The target is the ribonuclease P protein component from Actinomycetota.

Target sequence: MTIATPGPLPAPRRTAAIWRVRDRATFAALRRQGRRAHSGPLSVTWLPGPGTQPSRVAYAIGRTVGPAVVRNRIRRRLRAVVAELAGDLRPGDYLIGVAPSAAHVSFATLRSSLLAASSRVWEQQQ

Starting minibinder: SEREARRAYRQLETAAIVNPEARRYFEAFRRLLRGGISSLSEAQKRSLIRIARRLYGAYDFDDVNLDDDQ

Folding the sequences together gives this model.
């Protein structure tokens, strides 16, 4: 029995700290009570949650952004951005909306846009 | 069918988070649905399904289970 050798790192990894929003009740709550803001090519709708649970993220990518291969690439890039920022995101449920210009911006711009829109919705939680 | 209309209503609700047109339609159907999905006429159910297909289908959403309260 090898319980004396836990995983290599006690701190959460970026990818391990983010779950997906999949359930109807959470999407309904996001519509009803979510706080919205935009920055650059991204919008963020946020529903505050307890800090004892991983944040959950879903993506809404308009089909006018481009063909499926382009939309899938943007989704992969956004998941990487969210994973990188996982420790900096306040707890809760997020829906990230994506405008057509997202296909043409750098990873750094996606990252700064996500943080900016998120900061704006967090400031409204009082 | 009622199942299809119920799913369409939830799709429209989800689209309403990001789309102002979807939000306006969702609010209209929400008022009509005070008596439940069965209170819609067949024509209203077809309209709801058509509208949700257009407005929710305008987006790639993550794979979601919108039928979890059946």

All structures here, and all verdicts on binding, come from computation rather than measurement.

Step 1 is Tyr59→Gln/Asp60→Val, in the binder's C-terminal loop. Binder Tyr59 lies against target Ala60, Ile61 and Gly62, while Asp60 pairs its backbone with target Ile61 and forms salt bridges with Arg63, Arg71 and Arg75. The change is computed to be strongly unfavorable, and the binder can no longer be placed reliably. Removing an acid from an arginine cluster is a plausible cause, though the lost ring may also matter.

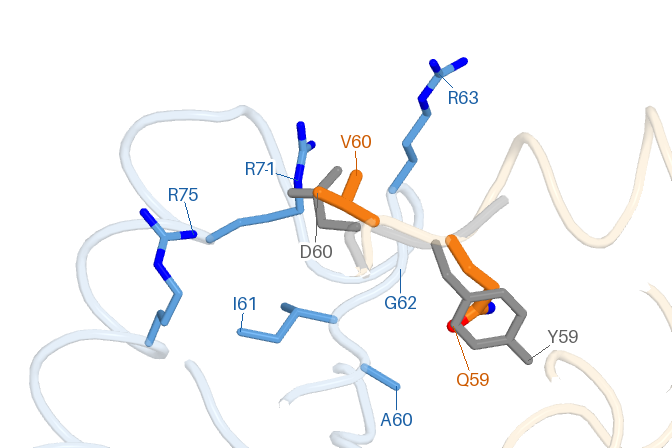
Tyr59→Gln/Asp60→Val with target Ala60, Ile61, Arg63, Arg71 and Arg75; old side chains are gray, new ones orange and target residues blue. Throughout, dashed lines are the polar contacts of just the one model drawn; some don't hold up in repeat predictions, and the text doesn't count them.

Step 2, Leu66→Arg, replaces a loop residue that rests on target Arg24. By the model, this variant is less likely to bind. Arg66 finds no lasting partner, and binder Asp60 loses its salt bridge to target Arg75. A nonpolar contact has probably given way to repulsion between arginines.

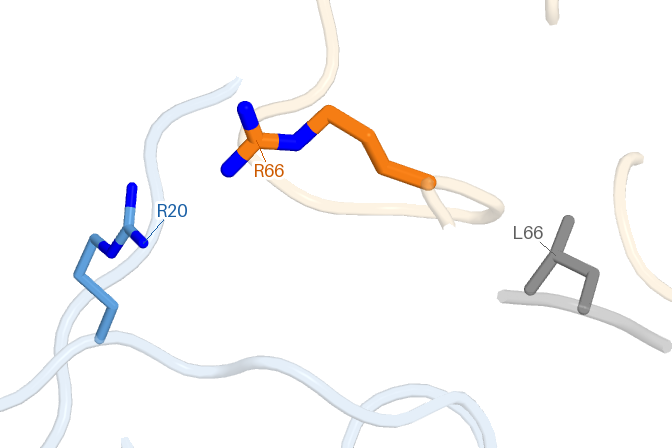
Leu66→Arg with target Arg20, the old binder superimposed on the new pose.

Step 3 makes Val64→Lys/Asp69→Glu in the same loop. Val64 touches target Phe27, and Asp69 forms a salt bridge with target Arg24. The pair is computed to be unfavorable. Neither new residue keeps hold of the target, and binder Asp60 loses target Arg75, although Asp62 gains a hydrogen bond to the backbone of target Tyr59. Lysine may suit the nonpolar spot poorly, or glutamate may be too long.

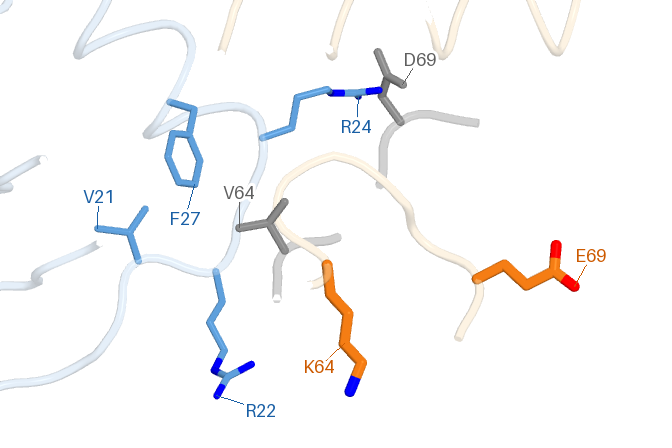
Val64→Lys/Asp69→Glu with target Val21, Arg22, Arg24 and Phe27.

Step 4 moves to helix 1 with Glu13→Tyr. The glutamate sits against target Ala28 and Arg31, pairing its charge with the latter. The model makes binding far less likely and finds no dependable arrangement of the complex. The likely cost is the salt bridge, which a bulky neutral ring cannot replace.

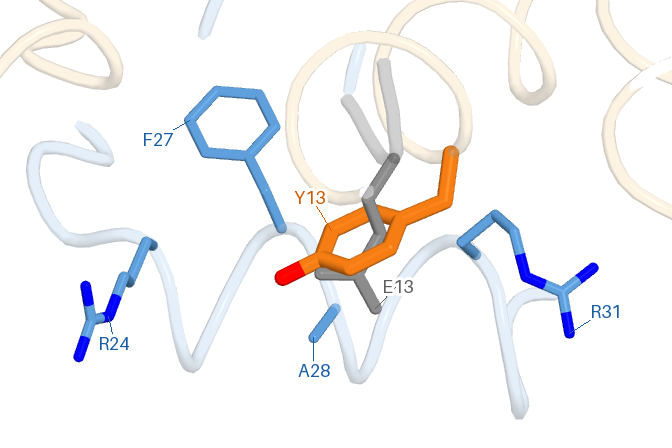
Glu13→Tyr with target Arg24, Phe27, Ala28 and Arg31.

Step 5 is Ile17→Tyr/Asp60→Leu. Ile17, on helix 1, nestles among target Phe27, Leu30, Arg31, Thr45 and Leu95, and Asp60 faces the target's arginine cluster. The computed effect is strongly unfavorable, with no trustworthy binding mode. Tyrosine may crowd the pocket and leucine cannot form salt bridges, but their effects are not separable here.

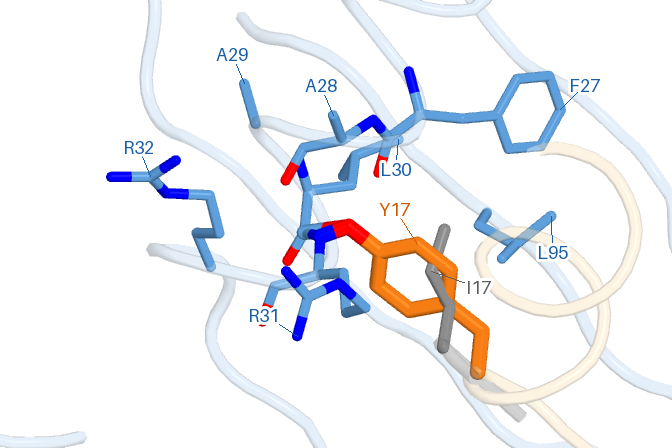
Ile17→Tyr with target Phe27, Leu30, Arg31 and Leu95.

Step 6 is Thr14→Ile/Asp62→Glu. Thr14, on helix 1, touches target Phe27. In the loop, Asp62 pairs its backbone with target Tyr59 and its charge with Arg75 and Arg79. This design is more likely to bind, by the model, and replaces the starting design as the running best. Ile14 still meets Phe27, while Glu62 keeps the salt bridges and leans on Arg75, without the backbone pairing. A more hydrophobic partner for the ring could explain the gain, as could the longer acid.

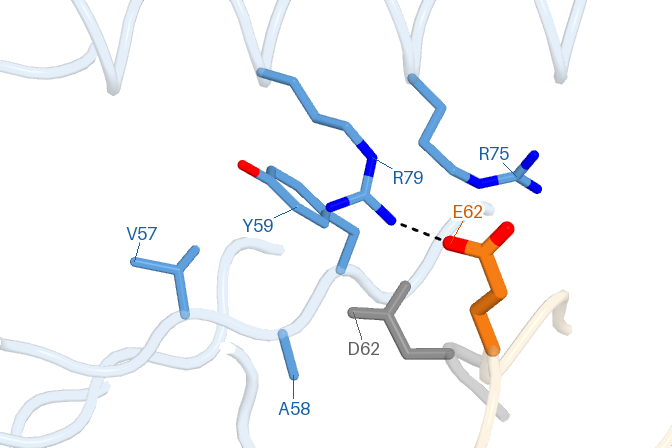
Asp62→Glu with target Tyr59, Arg75 and Arg79.

Step 7 makes Asn65→Asp/Asp68→Ser near the binder's C-terminus. Asn65 shares a backbone hydrogen bond with target Arg22, and Asp68 has no persistent contact in the running best. The mutations are computed to be favorable together, and both are carried forward. Asp65 retains the backbone bond, and Ser68 touches target Asp23 and hydrogen-bonds with Arg24, while binder Ala16 leaves target Arg31. A small neutral residue may fit beside Asp23 better than an acid does, though Asp65 could also contribute.

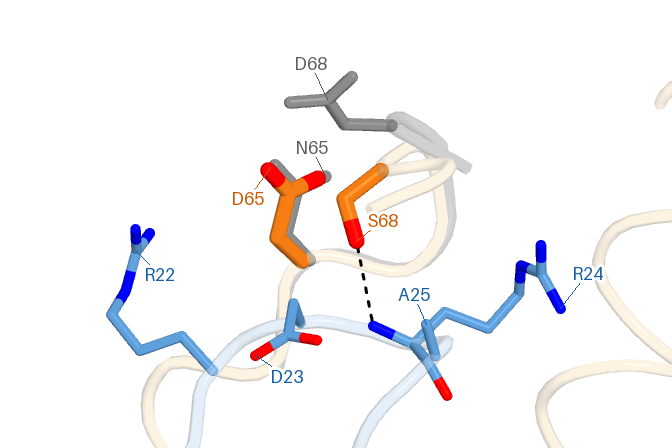
Asn65→Asp/Asp68→Ser with target Arg22, Asp23, Arg24 and Ala25.

Step 8, Ile14→Thr/Ser68→Asp, restores two starting residues. Ile14 currently contacts target Phe27, and Ser68 contacts target Asp23 and Arg24. Binding becomes far less likely in the model. Thr14 still reaches Phe27 and binder Ala16 regains target Arg31, but Asp68 only grazes Arg24, and binder Asp69 loses its salt bridge there. This suggests that Ile14, Ser68 or both had a real share in the earlier gains.

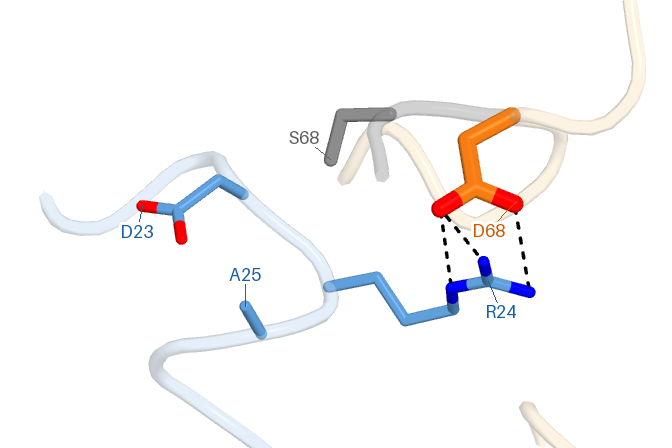
Ser68→Asp with target Asp23, Arg24 and Ala25.

Step 9 is Ile17→Glu. In the running best, Ile17 lies among target Phe27, Arg31, Thr45 and Leu95, with its backbone hydrogen-bonded to Arg36. The mutation is computed to be highly unfavorable, leaving the binder's position uncertain. Despite the nearby arginines, this pocket is largely nonpolar, and burying a carboxylate in it is probably costly.

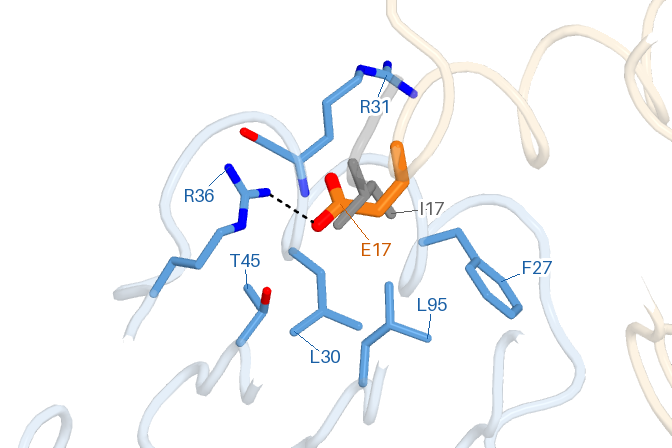
Ile17→Glu with target Phe27, Arg31, Arg36, Thr45 and Leu95.

Step 10 is Ile14→Arg/Tyr59→Leu. Ile14 rests on target Phe27, and binder Tyr59 covers target Ala60 and Gly62. By the model, the result is much less likely to bind, and no reliable complex emerges. Arginine brings positive charge to an already basic surface and leucine lacks tyrosine's flat face, so either could be responsible.

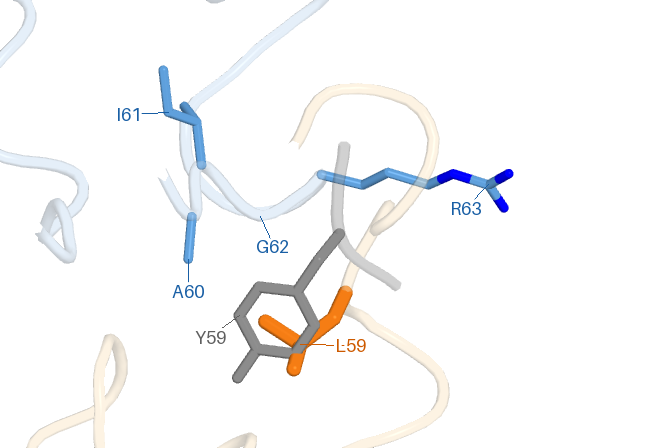
Binder Tyr59→Leu with target Ala60, Ile61, Gly62 and Arg63.

Step 11, Arg10→Asn, changes a helix 1 residue that lies against target Arg24. It is computed to be favorable and joins the running best. Asn10 maintains the contact, although binder Ser68 slips off target Asp23. The likely benefit is that the helix now meets Arg24 without pressing a like charge against it.

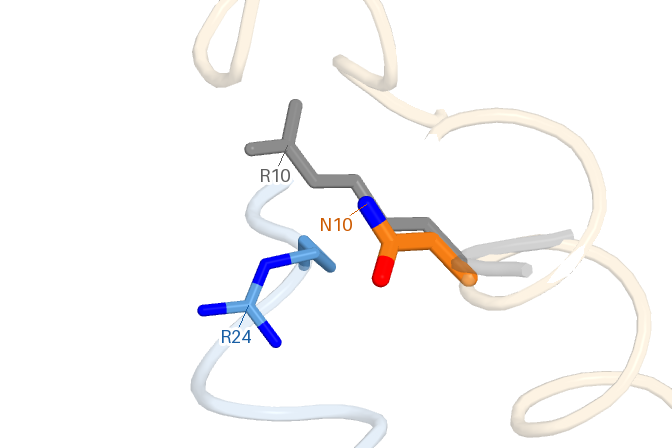
Arg10→Asn with target Arg24.

Step 12 is Tyr59→Arg/Asp60→Ala. Binder Tyr59 touches target Ala60 and Gly62, and Asp60 holds the backbone of target Ile61 and the charges of Arg63 and Arg71. The model rates the change strongly unfavorable and cannot settle on a placement. Adding a base while removing an acid probably sets the loop against the arginine cluster.

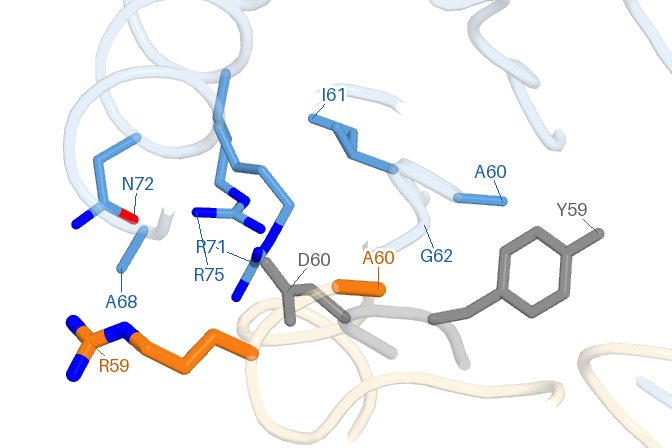
Tyr59→Arg/Asp60→Ala with target Ala60, Ile61, Gly62, Arg71 and Arg75.

Step 13, Tyr59→Glu/Asp60→Glu, starts from the same loop residues and the same contacts. The variant is less likely to bind, by the model. Glu59 forms a salt bridge with target Arg71, and Glu60 engages target Ile61 and Arg75. Binder Leu55 and Tyr56 pick up contacts and Asn10 gains a hydrogen bond, but Glu13 and Val18 lose packing. Acids seem to preserve a defined complex here, though the rearrangement may loosen the seating of helix 1.

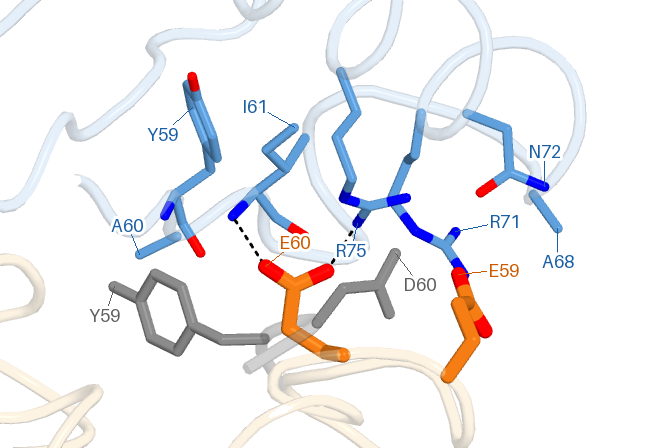
Binder Tyr59→Glu/Asp60→Glu with target Ala60, Ile61, Arg71 and Arg75.

Step 14 is Arg23→Tyr/Asp69→Gly. Binder Arg23, on helix 2, sits close to target Arg36, and Asp69 pairs with target Arg24. Together the mutations are computed to be very unfavorable. Tyr23 makes no stable contact, and Gly69 hardly reaches Arg24. Losing the salt bridge plausibly outweighs any relief of repulsion, although neither mutation is tested alone.

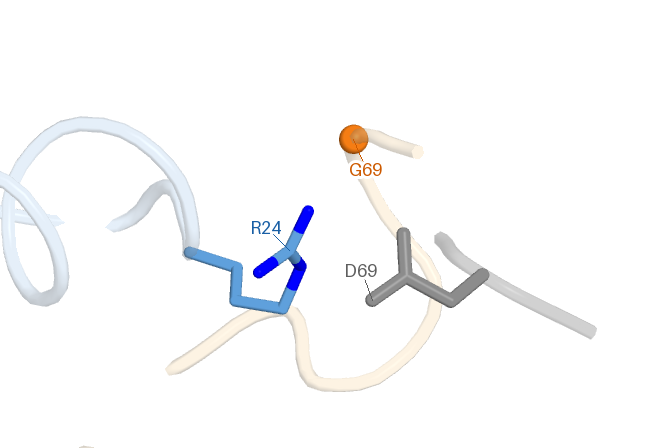
Asp69→Gly with target Arg24, the old binder superimposed on the new pose.

Step 15, Phe26→Ala, changes a helix 2 residue that lies against target Arg31. The model finds binding far less likely. Ala26 scarcely reaches the arginine, binder Glu13 loses its packing on target Ala28 and Arg31, and Ile17 loses its backbone bond to target Arg36. New contacts from binder Ala16 and Phe61 do not compensate. The ring may brace Arg31 where helix 1 can engage it.

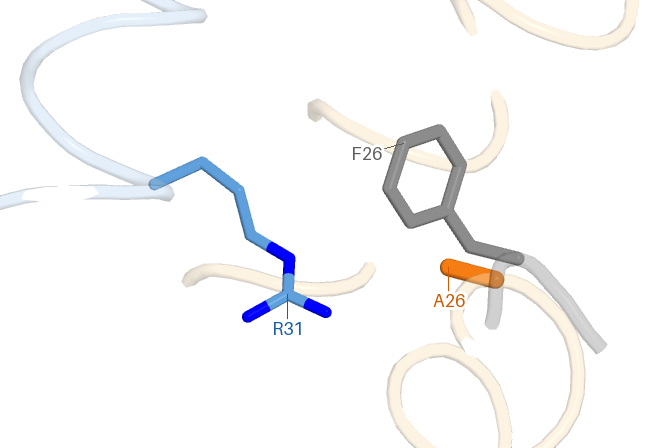
Phe26→Ala with target Arg31.

Step 16 is Glu13→Lys/Ala58→Gln. Glu13 touches target Ala28 and pairs with Arg31, while binder Ala58, on helix 3, bonds backbone to backbone with target Arg63. The outcome is computed to be strongly unfavorable, with no well-defined complex. Charge reversal beside Arg31 is the natural suspect, in line with step 4, but Gln58 may add to the loss.

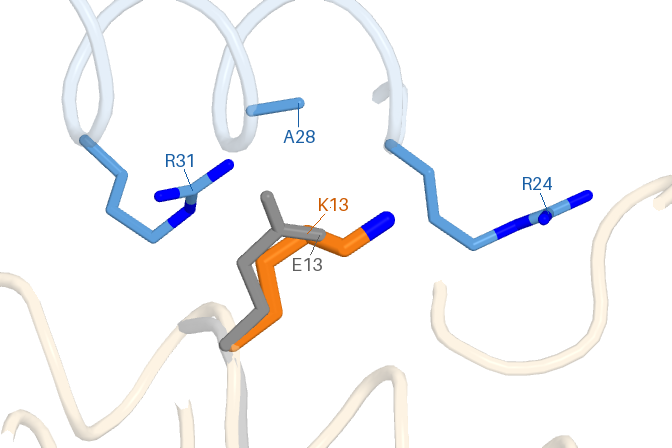
Glu13→Lys with target Arg24, Ala28 and Arg31.

Step 17 is Asn10→Tyr/Asp65→Asn. Asn10 touches target Arg24, and Asp65 pairs with the backbone of target Arg22. The change is computed to be roughly neutral, so the running best stands. Both new residues keep those contacts. Unless opposing effects cancel, position 10 accepts neutral residues of quite different sizes, and position 65 works mainly through its backbone.

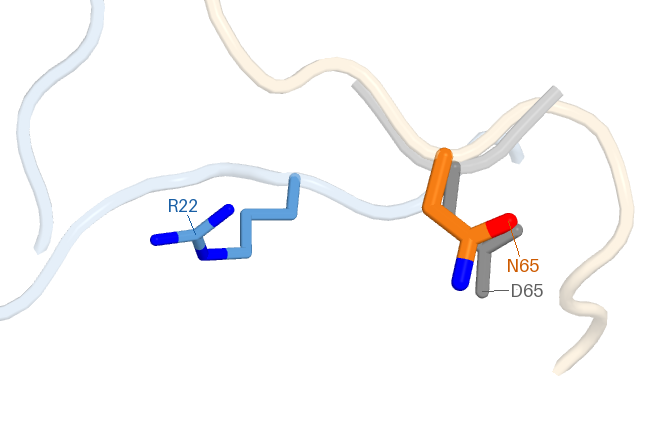
Asp65→Asn with target Arg22.

The overall best is the design from step 11, carrying Arg10→Asn/Thr14→Ile/Asp62→Glu/Asn65→Asp/Asp68→Ser. By the model, it is far more likely to bind than the starting design, and its interface is predicted with confidence.

Final sequence: SEREARRAYNQLEIAAIVNPEARRYFEAFRRLLRGGISSLSEAQKRSLIRIARRLYGAYDFEDVDLDSDQ

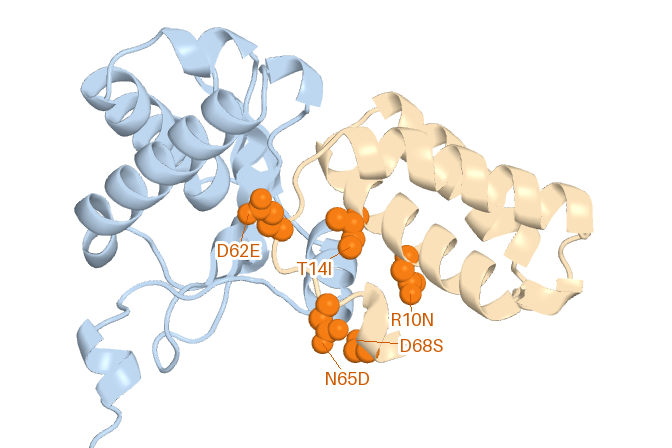
The final complex, with the target pale blue, the binder pale orange and side chains that differ from the start as orange spheres.

The predictions favor a binder that combines compact hydrophobic packing with acids placed against this target's arginines. On helix 1, Ile14, Ile17 and Val18 cover the nonpolar patch around target Phe27, Ala60 and Leu95. Target Arg31 is best met by an acid at binder position 13 and an aromatic ring at 26, and target Arg24 by a neutral residue at 10.

In the binder's loop, the favored pattern keeps Tyr59 over target Ala60 and Gly62, nonpolar residues at 64 and 66, and backbone pairing with target Arg22 and Ile61. Asp60 and Glu62 serve the target's cluster of Arg63, Arg71 and Arg75, and Asp69 serves target Arg24. Serine may help at 68, though it has no steady contact in the final complex, and most of these loop preferences rest on paired mutations. The predictions argue against adding positive charge at the interface, putting an acid in the pocket at 17, trimming Phe26 or removing the acids that form salt bridges.